User: The target is a DUF4426 domain-containing protein from Opitutae, possibly just one domain of it, and the binder is a nanobody.

Target sequence: MLRRYSCLISTIMASITLIPLAAEEAISPTQITEQESWNGSVFRIEDTKTRVSIASVNLSVSDLKPEDGNLVGEYTIQVPLMQSKNDKGKIVLPLEFSMDELGAKGGTLRGQAISYKEGTTPNLIICEIIPKKNQRVLLDITTDDRTLSFKSRYSIVESSNDS

Starting nanobody: QVQLQESGGGLVQAGGSLRLSCAASGNIFNIPDMGWYRQAPGKEREFVAGISRDGKADYADSVKGRFTISRDNAKNTVYLQMNSLKPEDTAVYYCAVVRDDPDNPGRWYLYWGQGTQVTVSS

In silico complex, binder last:
């Protein structure tokens, strides 16, 4: 059984799984080049909130840093009046775009939100980056029982060159 | 723009009971979530209990089985029935409500009451 859900290939299984993409999906030269284009810059998402039927939810995301072919950081979910639903974990988004590509056209990153709670499975996170009109980002985090959809703004912040 | 009127605090002996009430009024469009936090001297404000418009409740572990939250949607009022009170329940109890933003779906604001003192003597 394939890992049923590598972020790029799983949608292919349903219709045109004729393509043997396994070799290209390992560590591709394209991902290495895209990480280098970031030159230490980070992807910053403004704190945001949403409301689902029974919960009012805050989302905070740490700066997402290029690391081993991914954008990596942490999330914090707070539900002020349903605190048993609070959560914290890691975000891993495969880095599929250079900074120039994101700045020009945006894109969609598909990855995982991985709770620090023991015994949980990773949740799908979809990050749609929209550079037009104020650099917007749409975040969907799909849990076992629902999808949390957030609208926020992003910035790409050049890291200090001190090392 | 939202006013919260808390009542029901006071002094009670350990093992006793109190019932807190909080009525929301003013410019209210929709109040989907209501609840209670508390703050003891020298401690951070902490969650006690919350309840959604459809009656789903959540409780801090320290109060489960002793406290019961309920709401009356017609009056926009939330209640906290506190039984088997202990000295460590002594705190200022704050009503909290969420109000939806009628102009921006998905946005909401958290409002706080001024607090009511609960003192549990040993």
């Amino acid at each position: 059984m394939l890992r049923r859900y590598s972020c790029l290939i799983s949608t292919i299984m349903a219709s045109i799984t004729l393509i043997p993409l396994a070799a290209e999906e390992a560590i591709s030269p394209t991902q290495i080049t895209e990480q280098e284009s970031w030159n230490g810059s980070v992807f910053r998402i403004e704190d945001t909130k949403t409301r689902v039927s029974i919960a009012s939810v805050n989302l905070s995301v740490s700066d997402l840093k290029p690391e081993d072919g991914n954008l990596v950081g942490e999330y914090t979910i707070q539900v002020p009046l349903m605190q048993s639903k609070n959560d914290k974990g890691k975000i891993v988004l495969p880095l599929e775009f250079s900074m120039d590509e994101l700045g020009a056209k945006g894109g969609t990153l598909r990855g995982q939100a991985i709770s620090y709670k023991e015994g949980t499975t990773p949740n799908l996170i979809i990050c749609e980056i929209i550079p037009k009109k104020n650099q917007r980002v749409l975040l969907d985090i799909t849990t076992d029982d629902r999808t949390l959809s957030f609208k926020s703004r992003y910035s790409i912040v050049e890291s200090s060159n001190d090392s | 723009q939202v006013q919260l009127q808390e009542s029901g605090g006071g002094l009670v002996q350990a093992g006793g009971s109190l019932r807190l009430s909080c009525a929301a009024s003013g410019n209210i469009f929709n109040i989907p979530d209501m609840g209670w936090y508390r703050q003891a001297p020298g401690k951070e404000r902490e969650f006690v209990a919350g309840i959604s418009r459809d009656g789903k409740a959540d409780y801090a572990d320290s109060v489960k089985g002793r406290f019961t939250i309920s709401r009356d949607n017609a009056k926009n009022t939330v209640y906290l029935q506190m039984n088997s009170l202990k000295p460590e329940d002594t705190a200022v109890y704050y009503c909290a409500v969420v109000r939806d933003d009628p102009d921006n779906p998905g946005r909401w604001y958290l409002y706080w009451g001024q607090g009511t003192q609960v003192t549990v003597s040993s």

Where is the site?

Advisor: It covers the strands and loops from target Glu46 to Asn58, plus Pro80 to Lys85, where a loop enters a helix. Numbering is sequential along each chain rather than following an antibody scheme. All structures and binding effects here are computed and may be mistaken.

User: Each step alters the current lead, initially the starting nanobody. Are Ser52 to Tyr and Asp58 to His, in CDR2, likely to strengthen binding?

Advisor: No, they probably weaken it greatly, and no reliable pose emerges. Ser52 only grazes target Ile54 and Met82, but Asp58 hydrogen-bonds to target Gln83 and Ser84. Histidine may be unable to replace those bonds, though either substitution could be responsible.

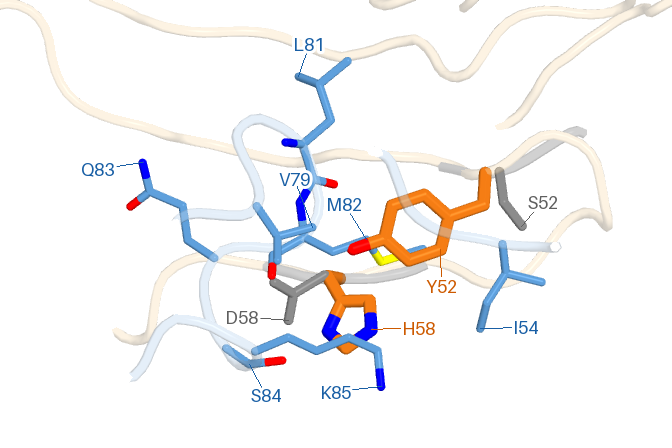
Ser52 to Tyr and Asp58 to His overlaid on the lead's pose near target Ile54, Met82 and Ser84, with old side chains gray, new ones orange and target residues blue. These views use one predicted model apiece and draw its polar contacts as dashes; only those that persist from model to model count as bonds in the text.

User: Classify the effect of Gly50 to Phe in CDR2, with Leu110 to Tyr in CDR3.

Advisor: Predicted binding is sharply decreased, with no dependable pose. Both original residues lightly touch target Leu81, so two added rings may crowd it.

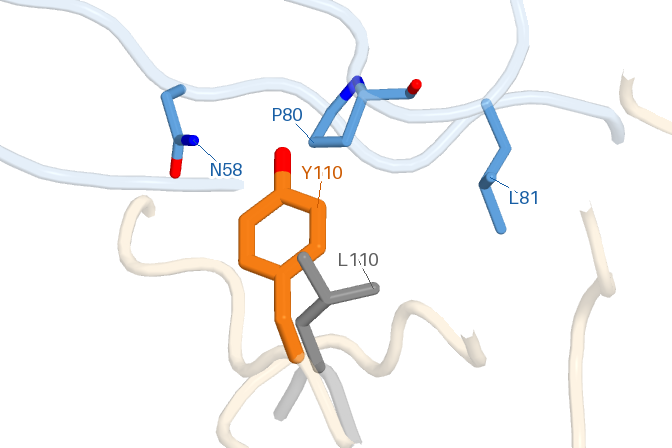
Leu110 to Tyr overlaid near target Asn58, Pro80 and Leu81.

User: Do Gly35 to Ala in CDR1 and Gly106 to Arg in CDR3 weaken the interaction?

Advisor: Yes, severely in the prediction, and the placement becomes uncertain. Gly35 sits by target Leu81, and Gly106 by target Lys49 and Arg51. Crowding or charge repulsion could be the cause.

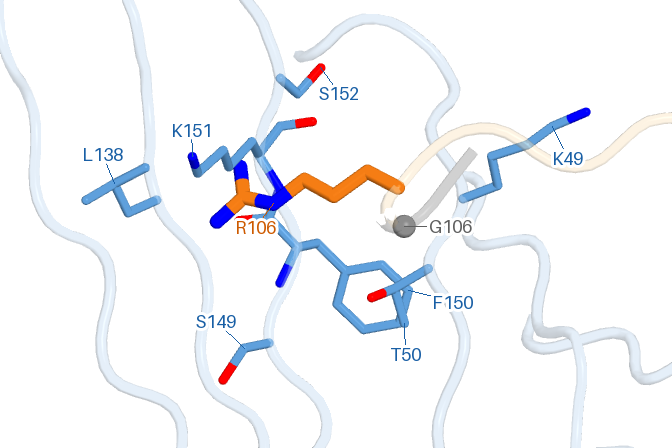
Gly106 to Arg overlaid near target Lys49 and Thr50.

User: Say what Asp54 to Gly and Asp58 to Glu, in CDR2, do to the interaction.

Advisor: They are expected to loosen it greatly, leaving no trustworthy pose. Asp54 merely brushes target Ile54. Glutamate keeps Asp58's charge but may overreach its hydrogen-bond partners, while the glycine could make the loop floppier.

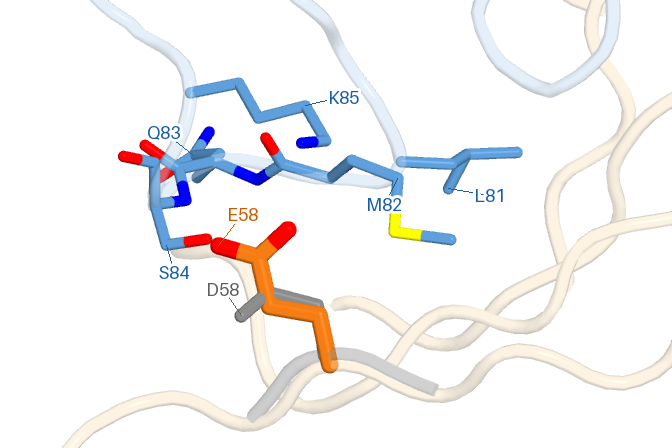
Asp58 to Glu overlaid near target Met82, Gln83 and Ser84.

User: Would the CDR2 variant Arg53 to Ile outcompete the current lead?

Advisor: Yes, by a wide predicted margin, and it becomes the lead. Neither residue steadily touches the target, so direct contact does not explain this. Elsewhere, Asp33 gains a hydrogen bond to the target's Ser56 backbone and Ser52 settles against target Ile54, while Asp100 loses its salt bridge to target Arg51. The effect may be indirect.

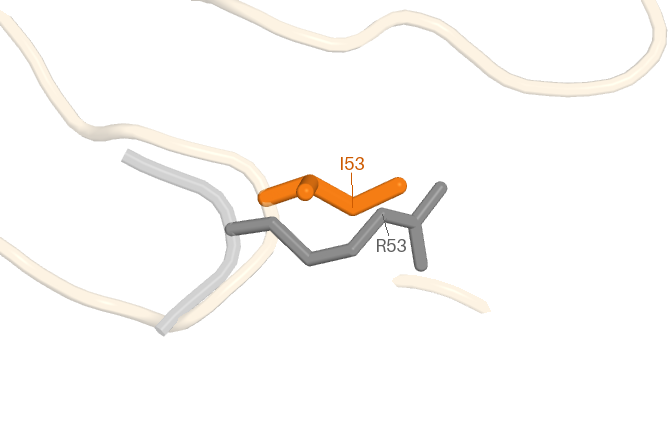
Arg53 to Ile, with no target residue close enough to draw.

User: Are Asp33 to Leu in CDR1 and Asp58 to His in CDR2 likely to strengthen binding?

Advisor: No, they probably weaken it, and the pose changes. Asp33's salt bridge to target Arg51 and hydrogen bonds to target Ser56 give way to leucine resting on the target's Ile54, Ala55 and Leu81. His58 meets target Leu81 and keeps none of Asp58's hydrogen bonds.

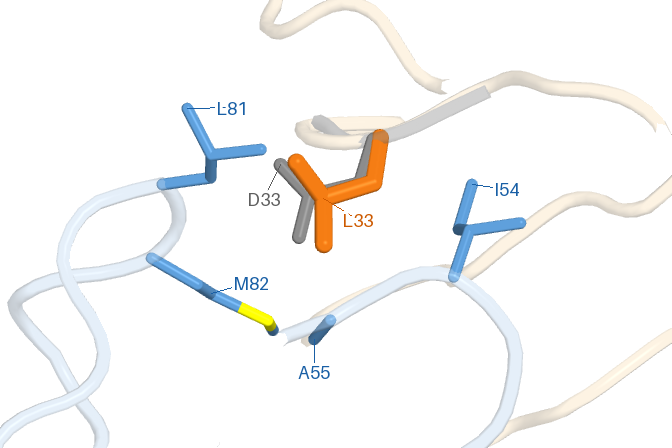
Asp33 to Leu near target Ile54, Ala55 and Leu81, with the old binder overlaid on the new pose.

User: Classify the effect of Lys56 to Tyr in CDR2, with Gly106 to Asn in CDR3.

Advisor: Predicted binding is increased, and both carry forward. Tyrosine keeps lysine's contact with target Ile54 and adds target Met82, a hydrophobic pair that plausibly suits a ring. Asn106 has only glancing contacts where glycine formed backbone hydrogen bonds with target Thr48 and Lys49. Neither substitution can be credited alone.

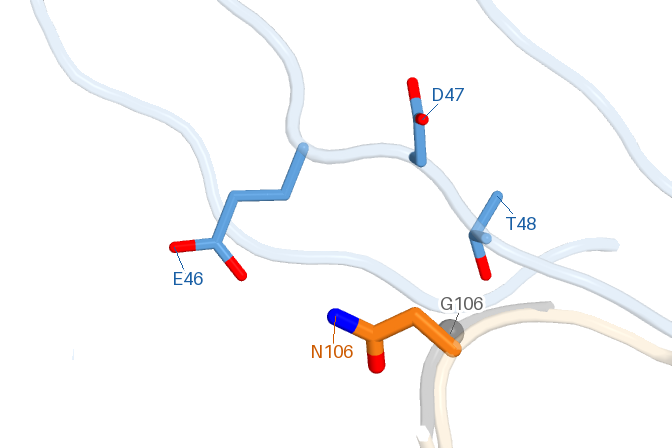
Gly106 to Asn beside target Glu46, Asp47 and Thr48.

User: Does Pro32 to Arg in CDR1 weaken the interaction?

Advisor: Yes, it is predicted to. Proline rests against target Arg51. Arginine keeps that contact and adds a hydrogen bond to the target's Ser53 backbone, but brings two positive charges together, which may outweigh the gain. Asp100 also switches its salt bridge from target Lys49 to target Arg51.

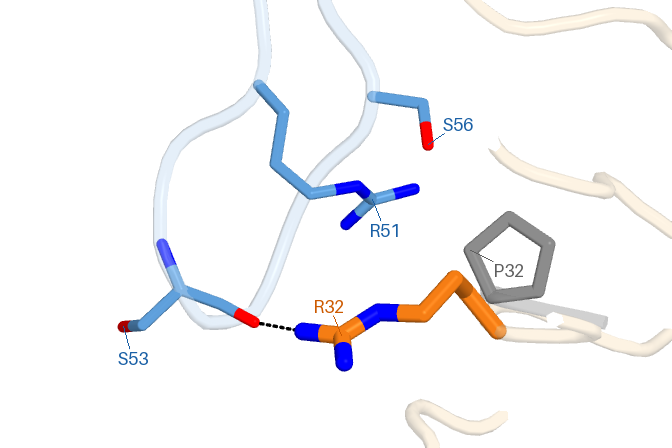
Pro32 to Arg beside target Arg51, Ser53 and Ser56.

User: Say what Asp33 to Ile in CDR1 does to the interaction.

Advisor: It loosens it greatly in the prediction, and the nanobody sits differently. Isoleucine touches the target's Ile54, Leu81 and Met82 but cannot make aspartate's bonds to target Arg51 and Ser56. This lone substitution suggests that polar contacts here help set the pose.

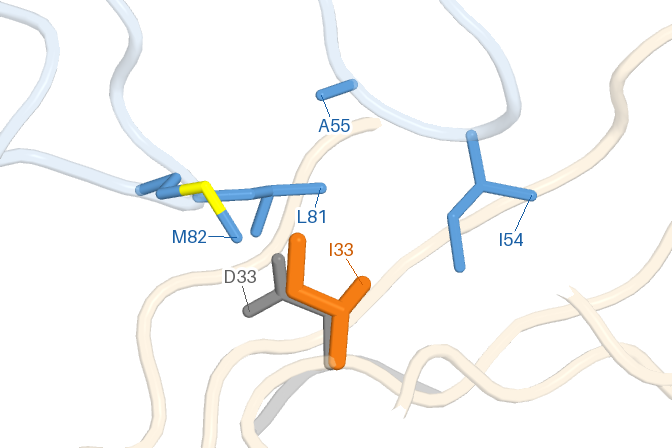
Asp33 to Ile near target Ile54, Leu81 and Met82, with the old binder overlaid on the new pose.

User: Would Pro102 to Glu with Trp108 to Tyr, both in CDR3, outcompete the current lead?

Advisor: No, plausibly it would lose heavily. Position 102 makes no lasting contact either way. Trp108 spreads across the target's Lys49, Arg51 and Ser56 to Asn58, and hydrogen-bonds to its Thr50 backbone. Tyrosine keeps Lys49 and Asn58 and reaches target Pro80, but loses the rest. The smaller ring may cover too little, though losing proline could also unsettle the loop.

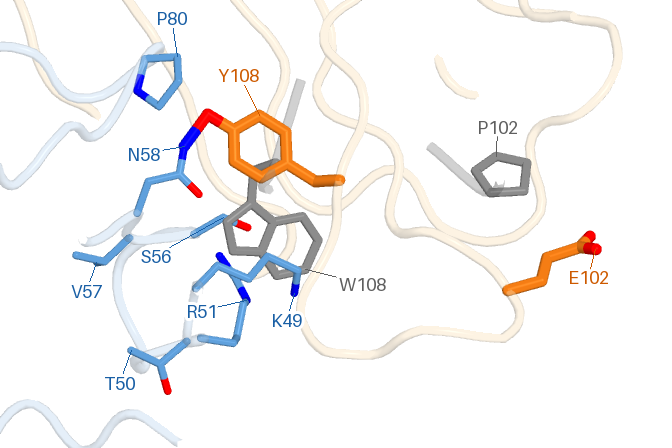
Trp108 to Tyr and Pro102 to Glu, with target Lys49, Thr50, Arg51 and Asn58.

User: Are Arg107 to Leu and Tyr109 to Ser, in CDR3, likely to strengthen binding?

Advisor: Yes, likely, and both join the lead. Arg107 forms a salt bridge with target Asp47 and hydrogen bonds with target Ser60 and Gln78, whereas leucine simply lies against target Asp47 and Asn58. Position 109 has no stable contact before or after, and Asp33 loses its salt bridge to target Arg51. These contacts leave the gain unexplained.

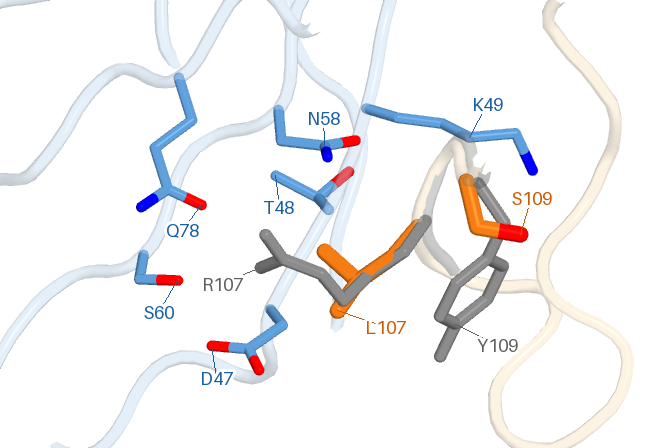
Arg107 to Leu and Tyr109 to Ser, with target Asp47, Asn58, Ser60 and Gln78.

User: Classify the effect of Gly50 to Gln and Ser52 to Arg in CDR2.

Advisor: Predicted binding is greatly decreased. Gln50 adds a hydrogen bond to the target's Ile54 backbone, but Arg52 gives up serine's contact with that residue and approaches the like charge of target Arg51. The pose shifts, and framework Phe47 leaves target Leu81 and Gln83. Both bulk and repulsion may contribute.

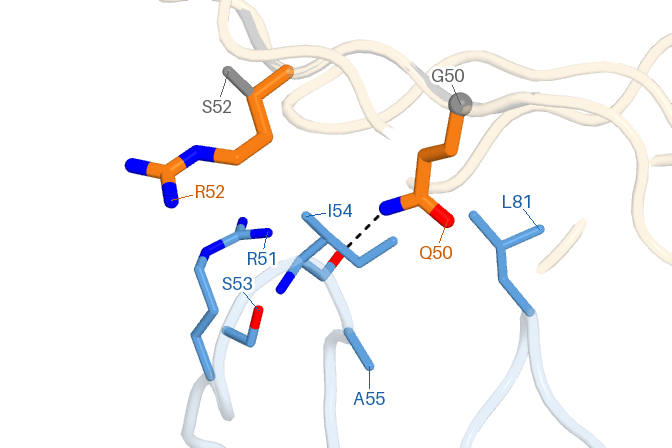
Gly50 to Gln and Ser52 to Arg near target Arg51, Ile54 and Leu81, with the old binder overlaid on the new pose.

User: Do Gly50 to His in CDR2 and Asp100 to Asn in CDR3 weaken the interaction?

Advisor: Yes, the prediction is much weaker binding, without a credible pose. Histidine may not fit beside target Leu81 and Met82, and neutral asparagine cannot keep Asp100's salt bridge to target Lys49.

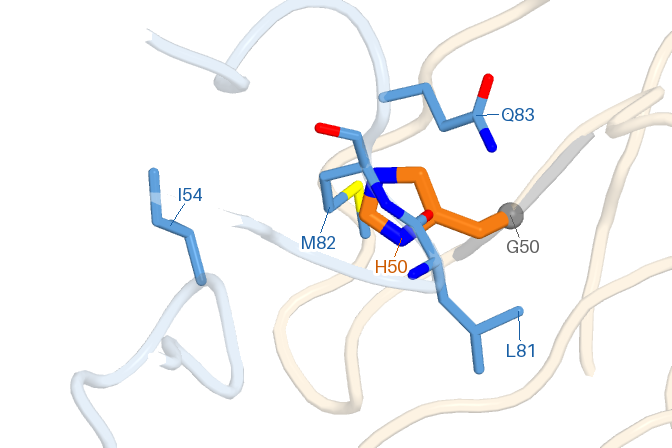
Gly50 to His overlaid near target Ile54, Leu81 and Met82.

User: Say what Tyr56 to Trp in CDR2 does to the interaction.

Advisor: Nothing notable; the modelled interaction holds, and the lead keeps tyrosine. Both rings lie against the target's Ile54, Met82 and Lys85, so the larger one appears to add little.

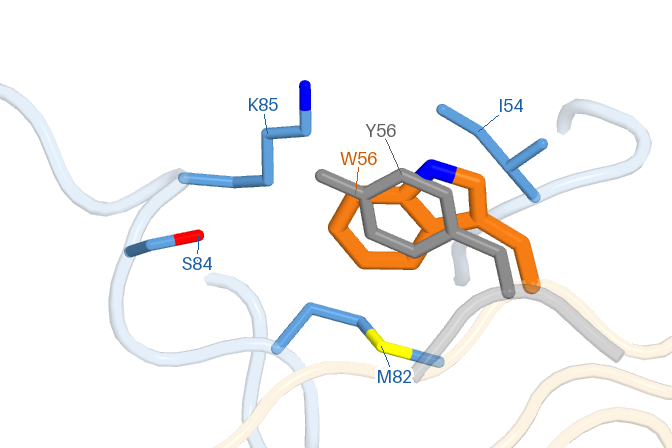
Tyr56 to Trp beside target Ile54, Met82 and Lys85.

User: Would Pro32 to Ile in CDR1, with Ser52 to Phe in CDR2, outcompete the current lead?

Advisor: No, plausibly it would lose by a lot. Ile32 still touches target Arg51, but Phe52 trades target Ile54 for target Leu81 and Met82. Asp58 loses its hydrogen bonds to the target's Gln83 and Ser84 backbone, perhaps because the ring displaces CDR2.

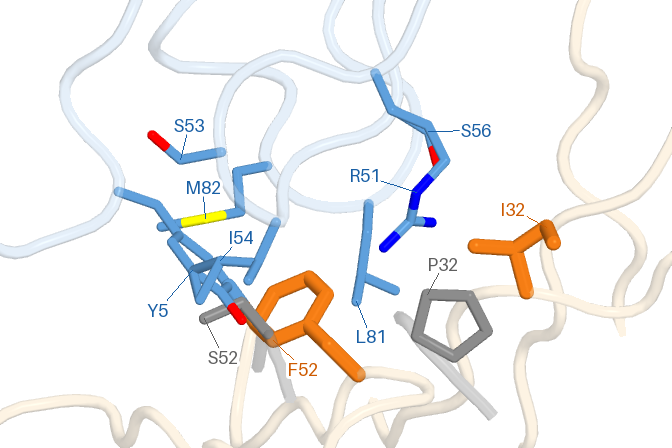
Pro32 to Ile and Ser52 to Phe, with target Arg51, Ile54, Leu81 and Met82.

User: Is Gly35 to Ser in CDR1 likely to strengthen binding?

Advisor: No, it probably weakens it greatly. Both residues just skim target Leu81, yet Tyr56 loses contact with target Ile54, and Trp108 with target Arg51. The cause is unclear, but even a small side chain may disturb the fit, consistent with the earlier alanine variant.

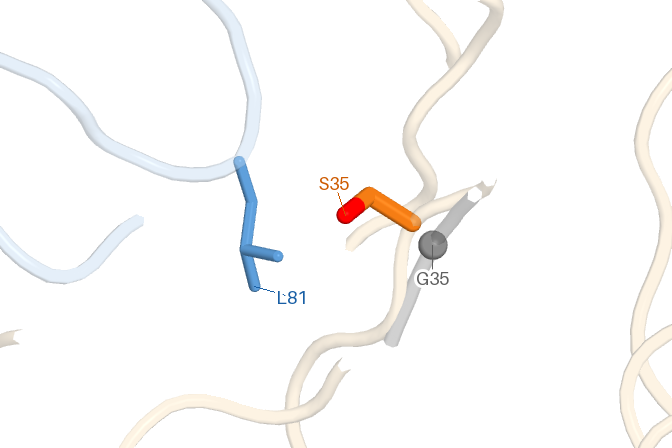
Gly35 to Ser beside target Leu81.

User: Classify the effect of Asp33 to Asn in CDR1, with Leu107 to Glu in CDR3.

Advisor: Predicted binding is decreased, so the lead stays. Asn33 still hydrogen-bonds to target Ser56, but its backbone partner moves from that residue to target Ile54. Glu107 leaves target Asp47 and Asn58 for target Lys49, possibly repelled by the aspartate. Framework Tyr37 also loses its hydrogen bond to the target's Pro80 backbone.

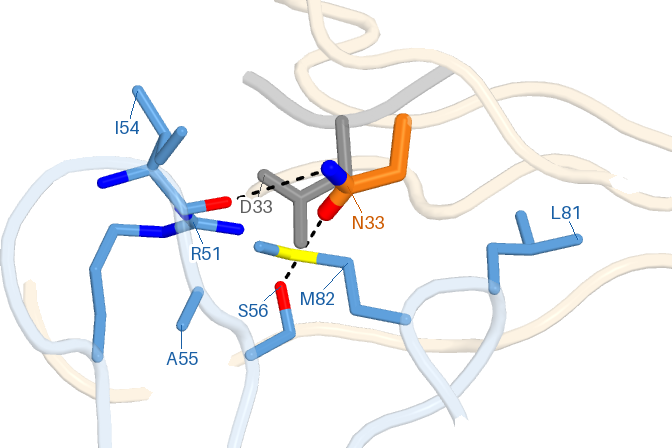
Asp33 to Asn near target Ile54, Ser56 and Leu81.

User: Which design is best overall?

Advisor: The one carrying Arg53 to Ile, Lys56 to Tyr, Gly106 to Asn, Arg107 to Leu and Tyr109 to Ser. It is predicted to bind far better than the start, with a confidently modelled interface.

Its sequence: QVQLQESGGGLVQAGGSLRLSCAASGNIFNIPDMGWYRQAPGKEREFVAGISIDGYADYADSVKGRFTISRDNAKNTVYLQMNSLKPEDTAVYYCAVVRDDPDNPNLWSLYWGQGTQVTVSS

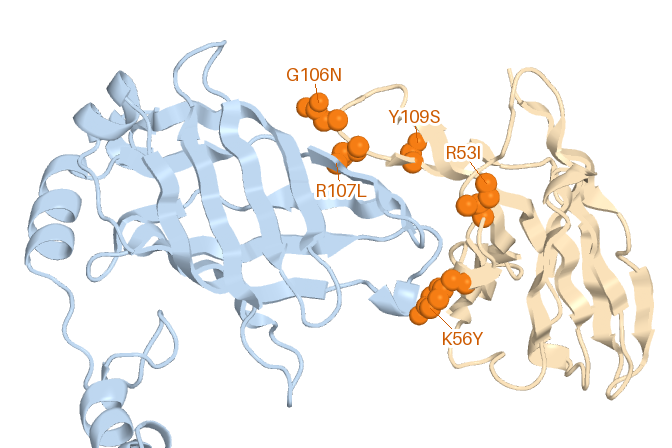
The final complex, with the target pale blue, the binder pale orange and the side chains that differ from the start as orange spheres.

User: What does this target want from a binder?

Advisor: The predictions favor hydrogen-bonding aspartates at binder positions 33 and 58, facing target Ser56 and target Gln83 and Ser84 respectively. They favor broad tryptophan coverage of the target's strands from position 108, and an aromatic ring at 56 over target Ile54 and Met82. Binder Tyr37, Phe47, Val98 and Leu110 hold the region around target Pro80 and Leu81, while Asp100 pairs with target Lys49. Isoleucine is preferred to arginine at 53, despite making no steady contact.

They also favor keeping glycine at binder positions 35 and 50 and a small residue at 52, and avoiding hydrophobic replacements at 33 or positive charge near target Arg51. The evidence is most direct for positions 32, 33, 35 and 53, and for the similarity of the two rings at 56, since the other preferences rest on paired substitutions or contacts alone.